# A nanobody against lactoylglutathione lyase

The starting design is a nanobody that lies across a helix and neighbouring strands of lactoylglutathione lyase from the Bacteroidota/Chlorobiota group. All structures and changes in binding described here are computed, and none has been measured.

Target sequence: METLFILYVKDQNSSSLMYEKLLRIKPHLHVPGMTEFMLNEKTKLGLMPESGIAKILSNKTKHPADGNGIPRAEVYLYVKDIQEYYERATELKLTEVSGVEKRSWGDVACYFADPDGHIITFASK

Starting nanobody: EVQLLESGGGEVQPGGSLRLSCAASGFTQIIKVKSWYRQAPGKQREWVSVIFDSGYISYAESVKGRFTISRDNAKNTLYLQMSSLRAEDTAVYYCVRYVQVESDGRKQVVPYWGQGTLVTVKP

In silico complex, binder last:
């Protein structure tokens, strides 16, 4: 199974530059309507404009912009060096939701919100 | 006025030890992170060690087992005990605090840097 996990974003270009710097990964694909980052051979993170996906959903759901930063999911990334990701997230002025901490399930993790309110978690076992 | 003042740098032989200190003053914000960074001549700044407000401590792989970060909250001072020093540890060492600020109702973290203290480990 291969995975493309897509975040709906207000501004594709600004979010693409932010995730490129945050992850230190150049986009695998960057065209109007979709930006893709290869996280590994079987997993991609995608960015799609809210207005583009709203046309596909065809008013069968509320408009993605109506989420207005309310988190319903998170991208939980196991990384080798949490400090490097923490530093990049702070330099990019992301919102710190919860700092680096040993969590009750055993991981060390920190939580940030991107400009659209999407939760990005950096963790180590 | 916020201030971070490093001290304790100097010259040392390989295998030697030094203790760096960083006295802080004037901070009114919530402190999220206290850390040490270093910059060797001609190289990029790199983090060395960090204490998060949760109490979690982390070290860069290059210094793990040789350096120990600690703090004295009553004296508002951060320490770095360096031992088994090597020539590659030669750098300007910086004390850094990350503080919480609010911008448009969002909590962000921003760094304040000290002036640095030079550590020279002879070849």
């Amino acid at each position: 199974m291969e995975t493309l996990f897509i975040l709906y974003v207000k501004d594709q270009n600004s979010s693409s530059l932010m995730y490129e710097k945050l992850l230190r990964i150049k986009p695998h694909l960057h065209v109007p309507g979709m930006t893709e980052f290869m996280l590994n051979e079987k997993t991609k993170l995608g960015l799609m404009p809210e207005s583009g996906i709203a046309k596909i959903l065809s008013n069968k759901t509320k408009h993605p912009a109506d989420g207005n930063g309310i988190p319903r999911a998170e991208v939980y990334l196991y990384v080798k060096d949490i400090q490097e990701y923490y530093e990049r997230a702070t330099e990019l002025k992301l919102t710190e939701v919860s700092g680096v901490e040993k969590r009750s399930w055993g991981d060390v993790a920190c939580y940030f919100a991107d400009p659209d309110g999407h939760i990005i978690t950096f963790a180590s076992k | 006025e916020v201030q971070l003042l490093e001290s304790g740098g100097g010259e040392v032989q390989p295998g030697g030890s030094l203790r760096l200190s960083c006295a802080a003053s004037g901070f009114t914000q919530i402190i999220k992170v206290k850390s040490w960074y270093r910059q060797a001549p001609g190289k990029q700044r790199e983090w060395v060690s960090v204490i998060f407000d949760s109490g979690y401590i982390s070290y860069a792989e290059s210094v793990k087992g040789r350096f120990t970060i600690s703090r004295d909250n009553a004296k508002n001072t951060l320490y770095l005990q360096m031992s088994s020093l090597r020539a590659e540890d030669t750098a300007v060492y910086y004390c850094v605090r990350y503080v919480q600020v609010e911008s448009d109702g969002r909590k962000q973290v921003v760094p304040y840097w000290g002036q640095g203290t030079l550590v020279t480990v002879k070849p």

Numbering runs sequentially along each chain rather than by an antibody scheme, and residues belong to the nanobody unless identified as the target's.

V33 of CDR1, V50 and F52 of CDR2, and framework residues Y37 and W47 cover the target helix at Q83, Y86 and E87. CDR2 also meets the stretch around target V100. CDR3 runs along target K93 to E96, and K32 forms a salt bridge with that same glutamate.

## CDR2, CDR3 and the target's strands

Trial 1 makes K107L in CDR3, where the lysine's backbone hydrogen-bonds to the backbone of target E96. Predicted affinity is essentially unchanged. The leucine only grazes target L94, T95 and E96, suggesting that neither the lysine side chain nor this bond is essential here.

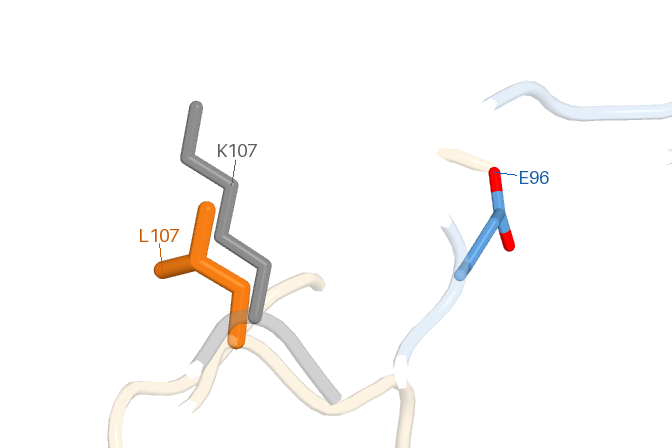
K107L beside target E96, with the old side chain gray, the new one orange and the target blue. Only one of the repeated predictions is pictured each time, with dashes for its possible hydrogen bonds; the text follows the consensus of the predictions, so the two can differ.

Trial 2 tests S54Y in CDR2. The serine hydrogen-bonds to the backbone of target V100 and rests against target E101. The variant underperforms in silico. It cannot be placed reliably, but a large ring plausibly fits poorly where a small hydroxyl group reached the backbone.

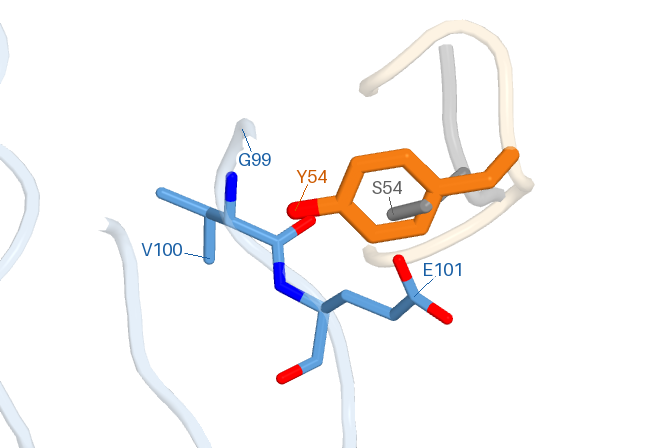
S54Y laid onto the earlier pose, with target G99, V100 and E101.

Trial 3 pairs Y56K in CDR2 with Y98A in CDR3. Y56 lies against target V100 and V108, while Y98 brushes target E87 and T90. Predicted affinity decreases sharply, and no dependable pose emerges. Losing aromatic cover over the valines may contribute, though the mutations cannot be judged separately.

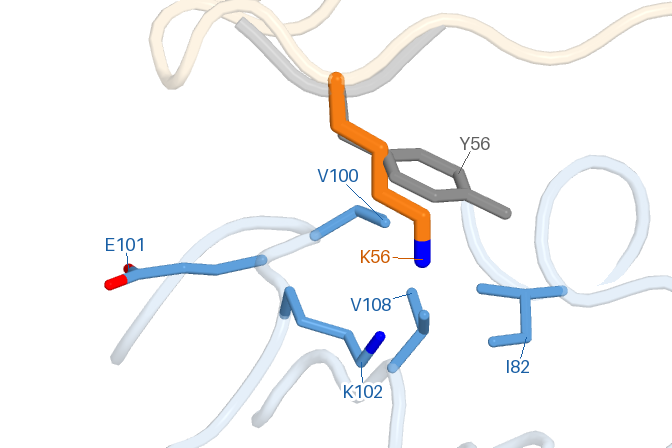
Y56K laid onto the earlier pose, near target V100, K102 and V108.

In trial 4, Q108I replaces a CDR3 glutamine that leans on target K93 and hydrogen-bonds to its backbone. The variant scores far above the start and becomes the best design so far. Isoleucine keeps the packing, while R106 gains hydrogen bonds to the target's K93 backbone and T95. A branched hydrocarbon probably suits the lysine's aliphatic stem and leaves the backbone free for the arginine.

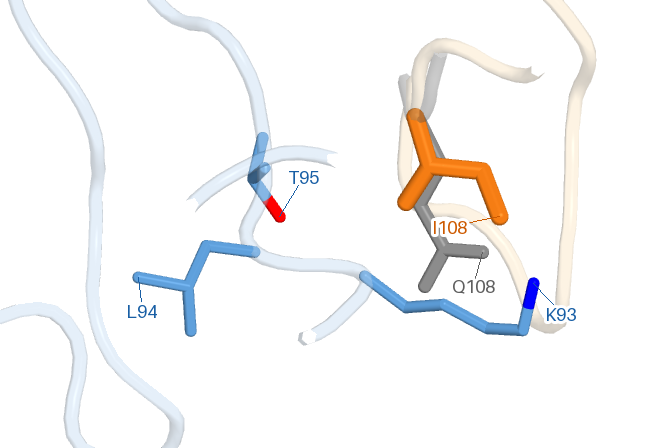
Q108I with target K93, L94 and T95.

## The face of the target helix

Trial 5 combines V50Q and F52H in CDR2. V50 contacts target Q83, and F52 sits against target Y86 and V100. The pair is expected to reduce affinity greatly. The pose is uncertain; added polarity may disrupt a hydrophobic patch, but neither mutation can be singled out.

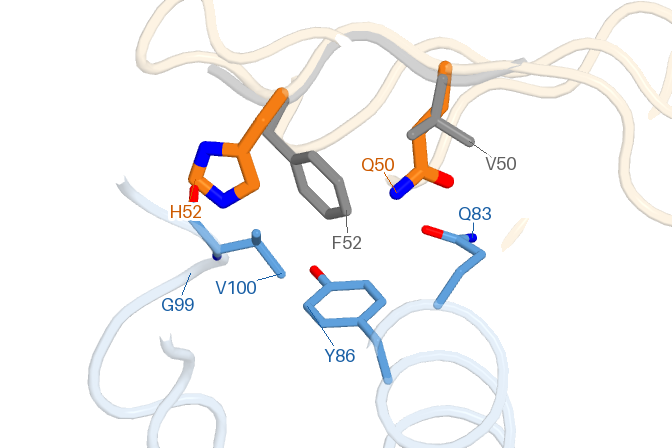
V50Q and F52H laid onto the earlier pose, near target Q83, Y86 and V100.

Trial 6 makes K34M in CDR1 and Y98R in CDR3. K34 has no stable target contact, and Y98 only skims target E87 and T90. This variant outperforms the best design so far in silico, and both mutations are kept. The contacts hardly change and do not explain the gain. Arginine might favor the nearby glutamate, or methionine might help within the nanobody.

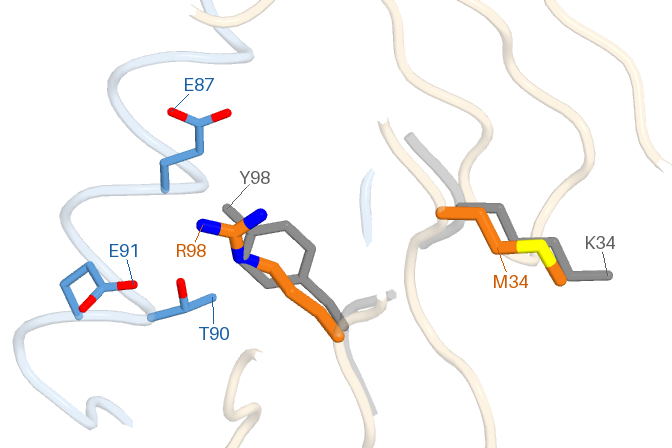
K34M and Y98R, with target E87, T90 and E91.

Trial 7, F52Y, adds a hydroxyl to the ring lying on target Y86 and V100. Predicted affinity increases, and the mutation is carried forward. The tyrosine retains that packing and hydrogen-bonds to target Q83. Y37 also gains a hydrogen bond to target Q83, and W47 bonds to and rests on target D81. The hydroxyl appears to extend a polar network without sacrificing the aromatic fit.

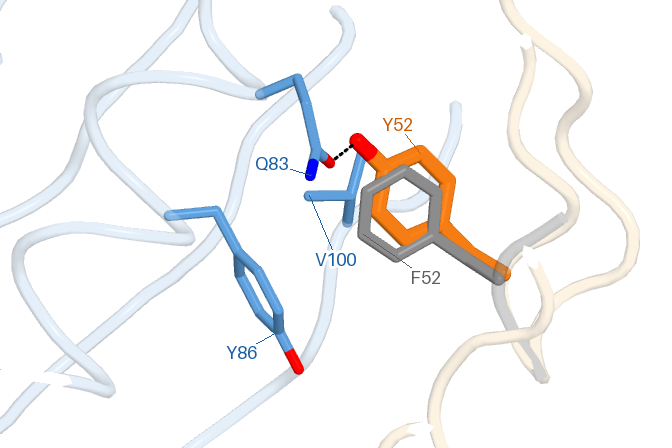
F52Y with target Q83, Y86 and V100.

Trial 8 introduces V109L in CDR3, where valine nestles against target T90 and E96. It scores below the best design so far. Leucine contacts target Y86 and T90, and the backbone bond between K107 and target E96 disappears. The longer side chain may nudge CDR3 away from the strand.

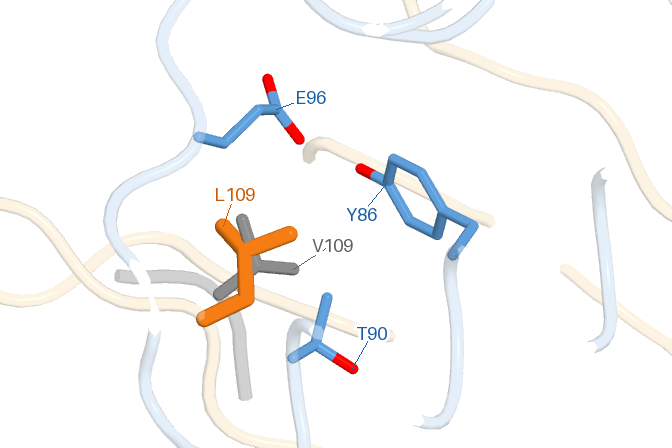
V109L with target Y86, T90 and E96.

## Around target T95, E96 and V100

Trial 9 tests K107N, at the residue whose backbone pairs with target E96. Predicted affinity holds level, and the lysine stays. Asparagine preserves the bond, as is reasonable for a contact made by the main chain.

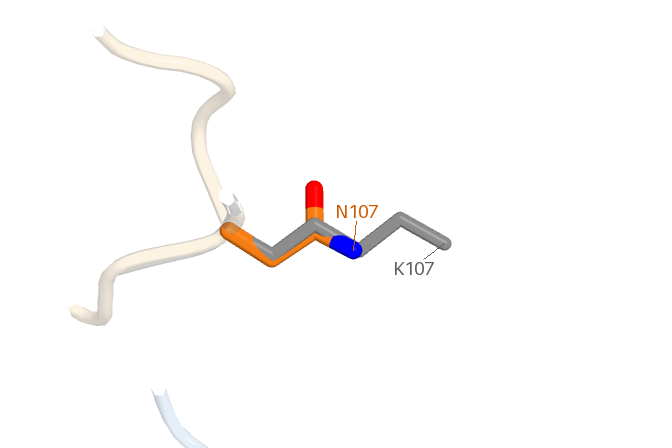
K107N, with no target residue close enough to be drawn.

Trial 10 joins Y56D with R106N. Y56 covers target V100 and V108, while R106 in CDR3 hydrogen-bonds to the target's K93 backbone and T95. The combination underperforms in silico. Aspartate instead contacts target E101 and bonds to the backbone of target K102, and asparagine scarcely reaches target T95. Either the uncovered valines or the lost arginine bonds could be responsible.

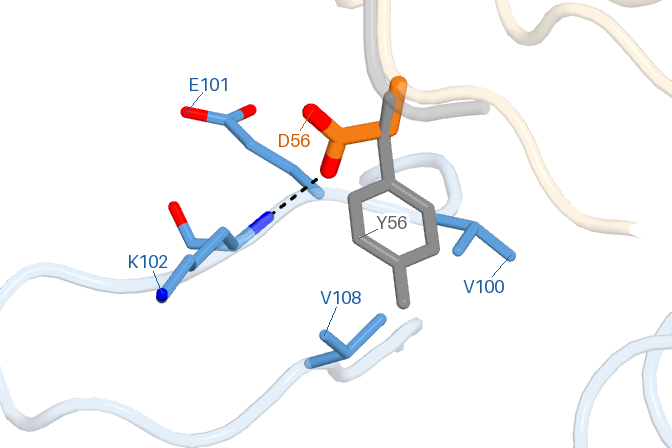
Y56D with target V100, E101, K102 and V108.

In trial 11, R106T and K107R alter neighbours that bond to target K93 and T95, and to target E96, respectively. Predicted affinity decreases. Both new residues make only glancing contacts, and although R98 settles against target E87, D53 now lies near the like charge of target E96. An arginine at 107 apparently cannot stand in for one at 106.

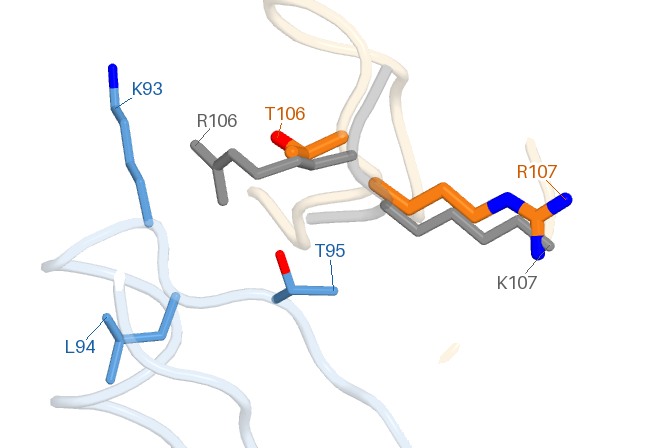
R106T and K107R with target K93, L94 and T95.

Trial 12 makes V109K, replacing the valine against target T90 and E96. The variant scores far below the best design so far. Lysine touches both residues and even forms a salt bridge with target E96, but K107 loses its backbone bond. The ion pair probably fails to repay the cost of fitting a long, charged side chain into a snug site.

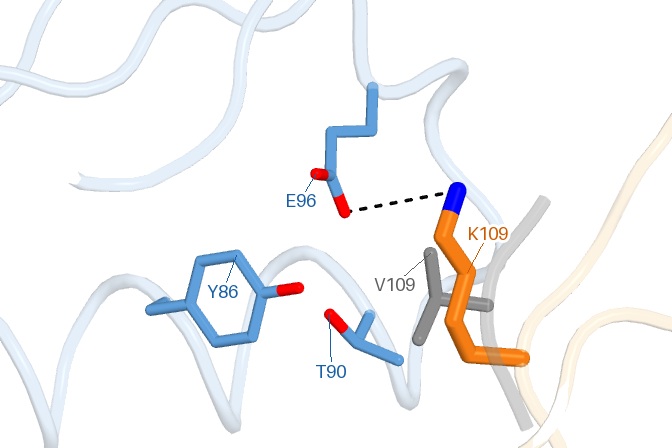
V109K with target Y86, T90 and E96.

Trial 13, R106F, exchanges the arginine bonded to target K93 and T95 for an aromatic residue. The mutation is expected to reduce affinity. Phenylalanine merely brushes target T95, K107 loses its backbone bond, and D53 comes close to target E96. Bulk seems a poor substitute for charge and hydrogen-bond donors.

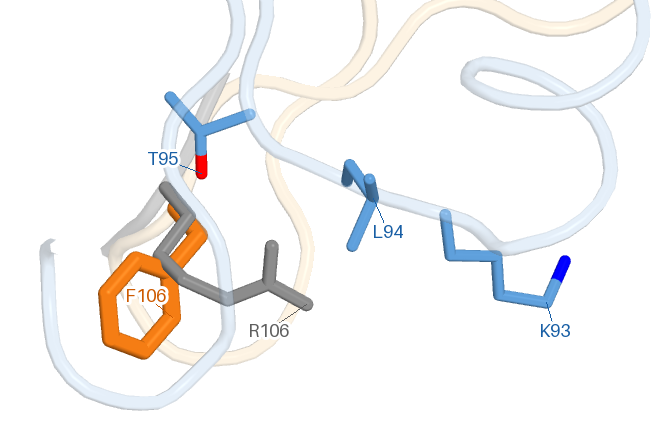
R106F with target K93, L94 and T95.

Trial 14 removes the hydroxyl from the ring covering target V100 and V108, through Y56F. It scores about level with the best design so far and is not adopted. Phenylalanine covers both valines, so the hydroxyl appears dispensable.

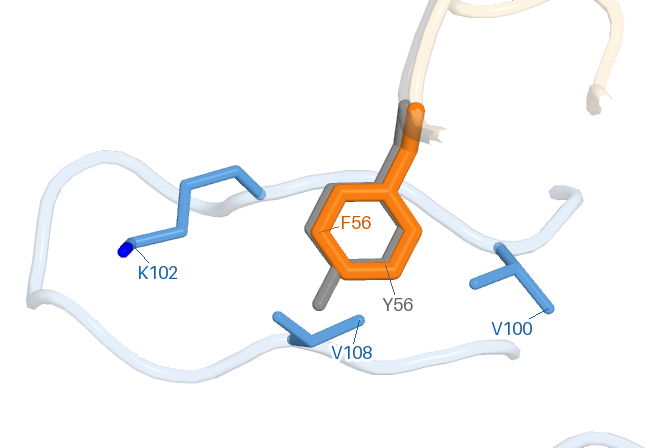
Y56F with target V100, K102 and V108.

Trial 15, Y56H, puts a smaller, more polar ring in place of the tyrosine on those valines. Predicted affinity barely moves, and tyrosine is retained. Histidine keeps contact with target V108 alone, suggesting that partial cover by a flat ring is enough.

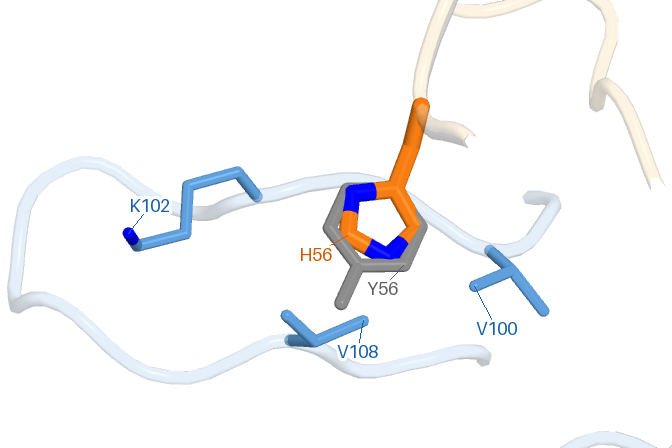
Y56H with target V100, K102 and V108.

Trial 16 tests R106T by itself, shortening the side chain that reaches target K93 and T95. It underperforms in silico. Threonine hardly meets target T95, K107 loses its backbone bond, and the D53 and R98 contacts of trial 11 recur. R106T could therefore account for that earlier decline without K107R.

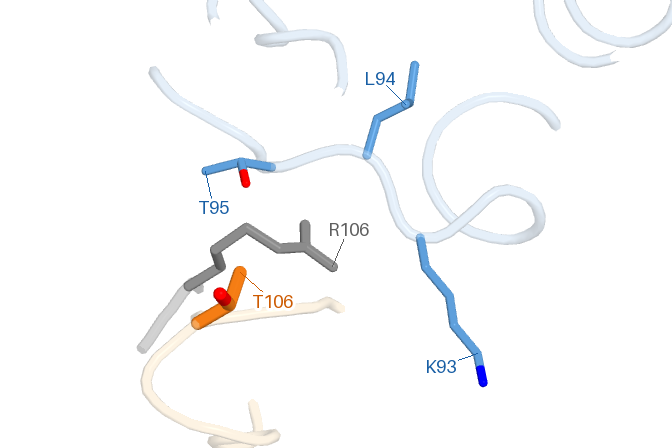
R106T with target K93, L94 and T95.

Trial 17 makes R106L, an aliphatic replacement for the same partner of target K93 and T95. Predicted affinity decreases. Leucine finds no lasting target contact, and the surroundings change as they do with threonine. The site seems to need arginine's reach and polar tip, whose charge may also offset repulsion between D53 and target E96.

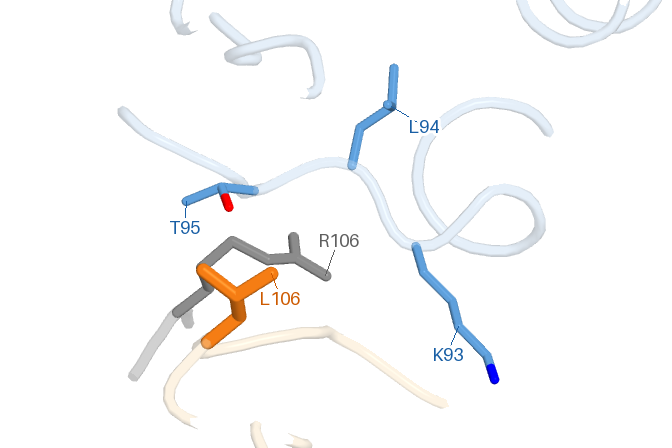
R106L with target K93, L94 and T95.

## Around target D81 and Q83

Trial 18 combines V50H with K107N. V50 now touches target Q83 only lightly, and K107 pairs with the backbone of target E96. The variant scores far below the best design so far. Histidine hydrogen-bonds to target D81 and presses on target Q83, and the pose shifts. V33 moves from target Y86 to Q83, Y37 trades its bond to target Q83 for one to D81, and K32 loses its salt bridge. Since K107N alone is neutral, the bulkier histidine is the likely cause.

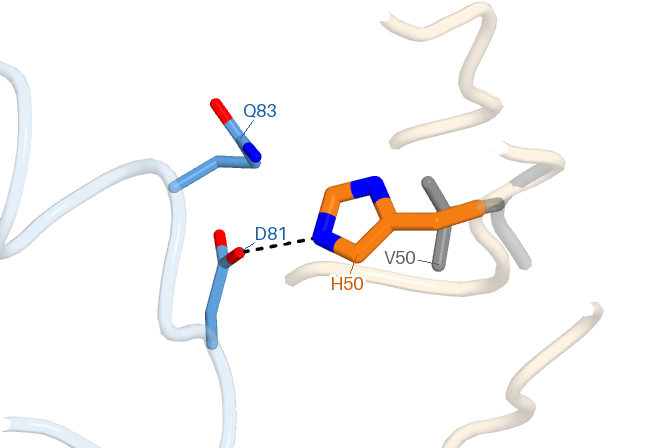
V50H with target D81 and Q83, the old binder laid onto the new pose.

## The interface as a whole

The best design overall comes from trial 7 and carries K34M, F52Y, Y98R and Q108I. Its predicted affinity is far above that of the start, and its confidently modelled interface includes a salt bridge between R98 and target E87.

Final nanobody: EVQLLESGGGEVQPGGSLRLSCAASGFTQIIKVMSWYRQAPGKQREWVSVIYDSGYISYAESVKGRFTISRDNAKNTLYLQMSSLRAEDTAVYYCVRRVQVESDGRKIVVPYWGQGTLVTVKP

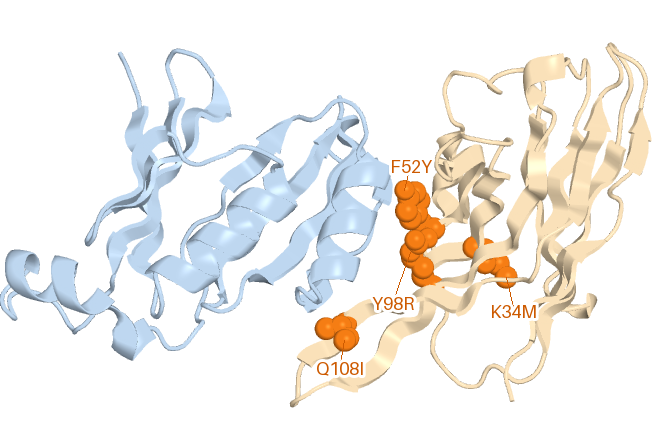
The final complex, with the target pale blue, the binder pale orange and the side chains that differ from the start as orange spheres.

On the helix, the predictions favor tyrosine at 52, which packs against target Y86 and V100 while bonding to target Q83, with support from Y37 and W47. Along target K93 to E96, they favor arginine at 106, hydrophobic isoleucine at 108 and compact valine at 109. M34 and R98 are favored as a pair. Position 56 accepts several aromatic rings, and 107 tolerates leucine or asparagine.

The predictions argue against a large ring at 54, longer side chains at 109, replacing R106 and, less certainly, larger polar residues at 50. A new hydrogen bond or salt bridge appears to help only when the surrounding fit survives.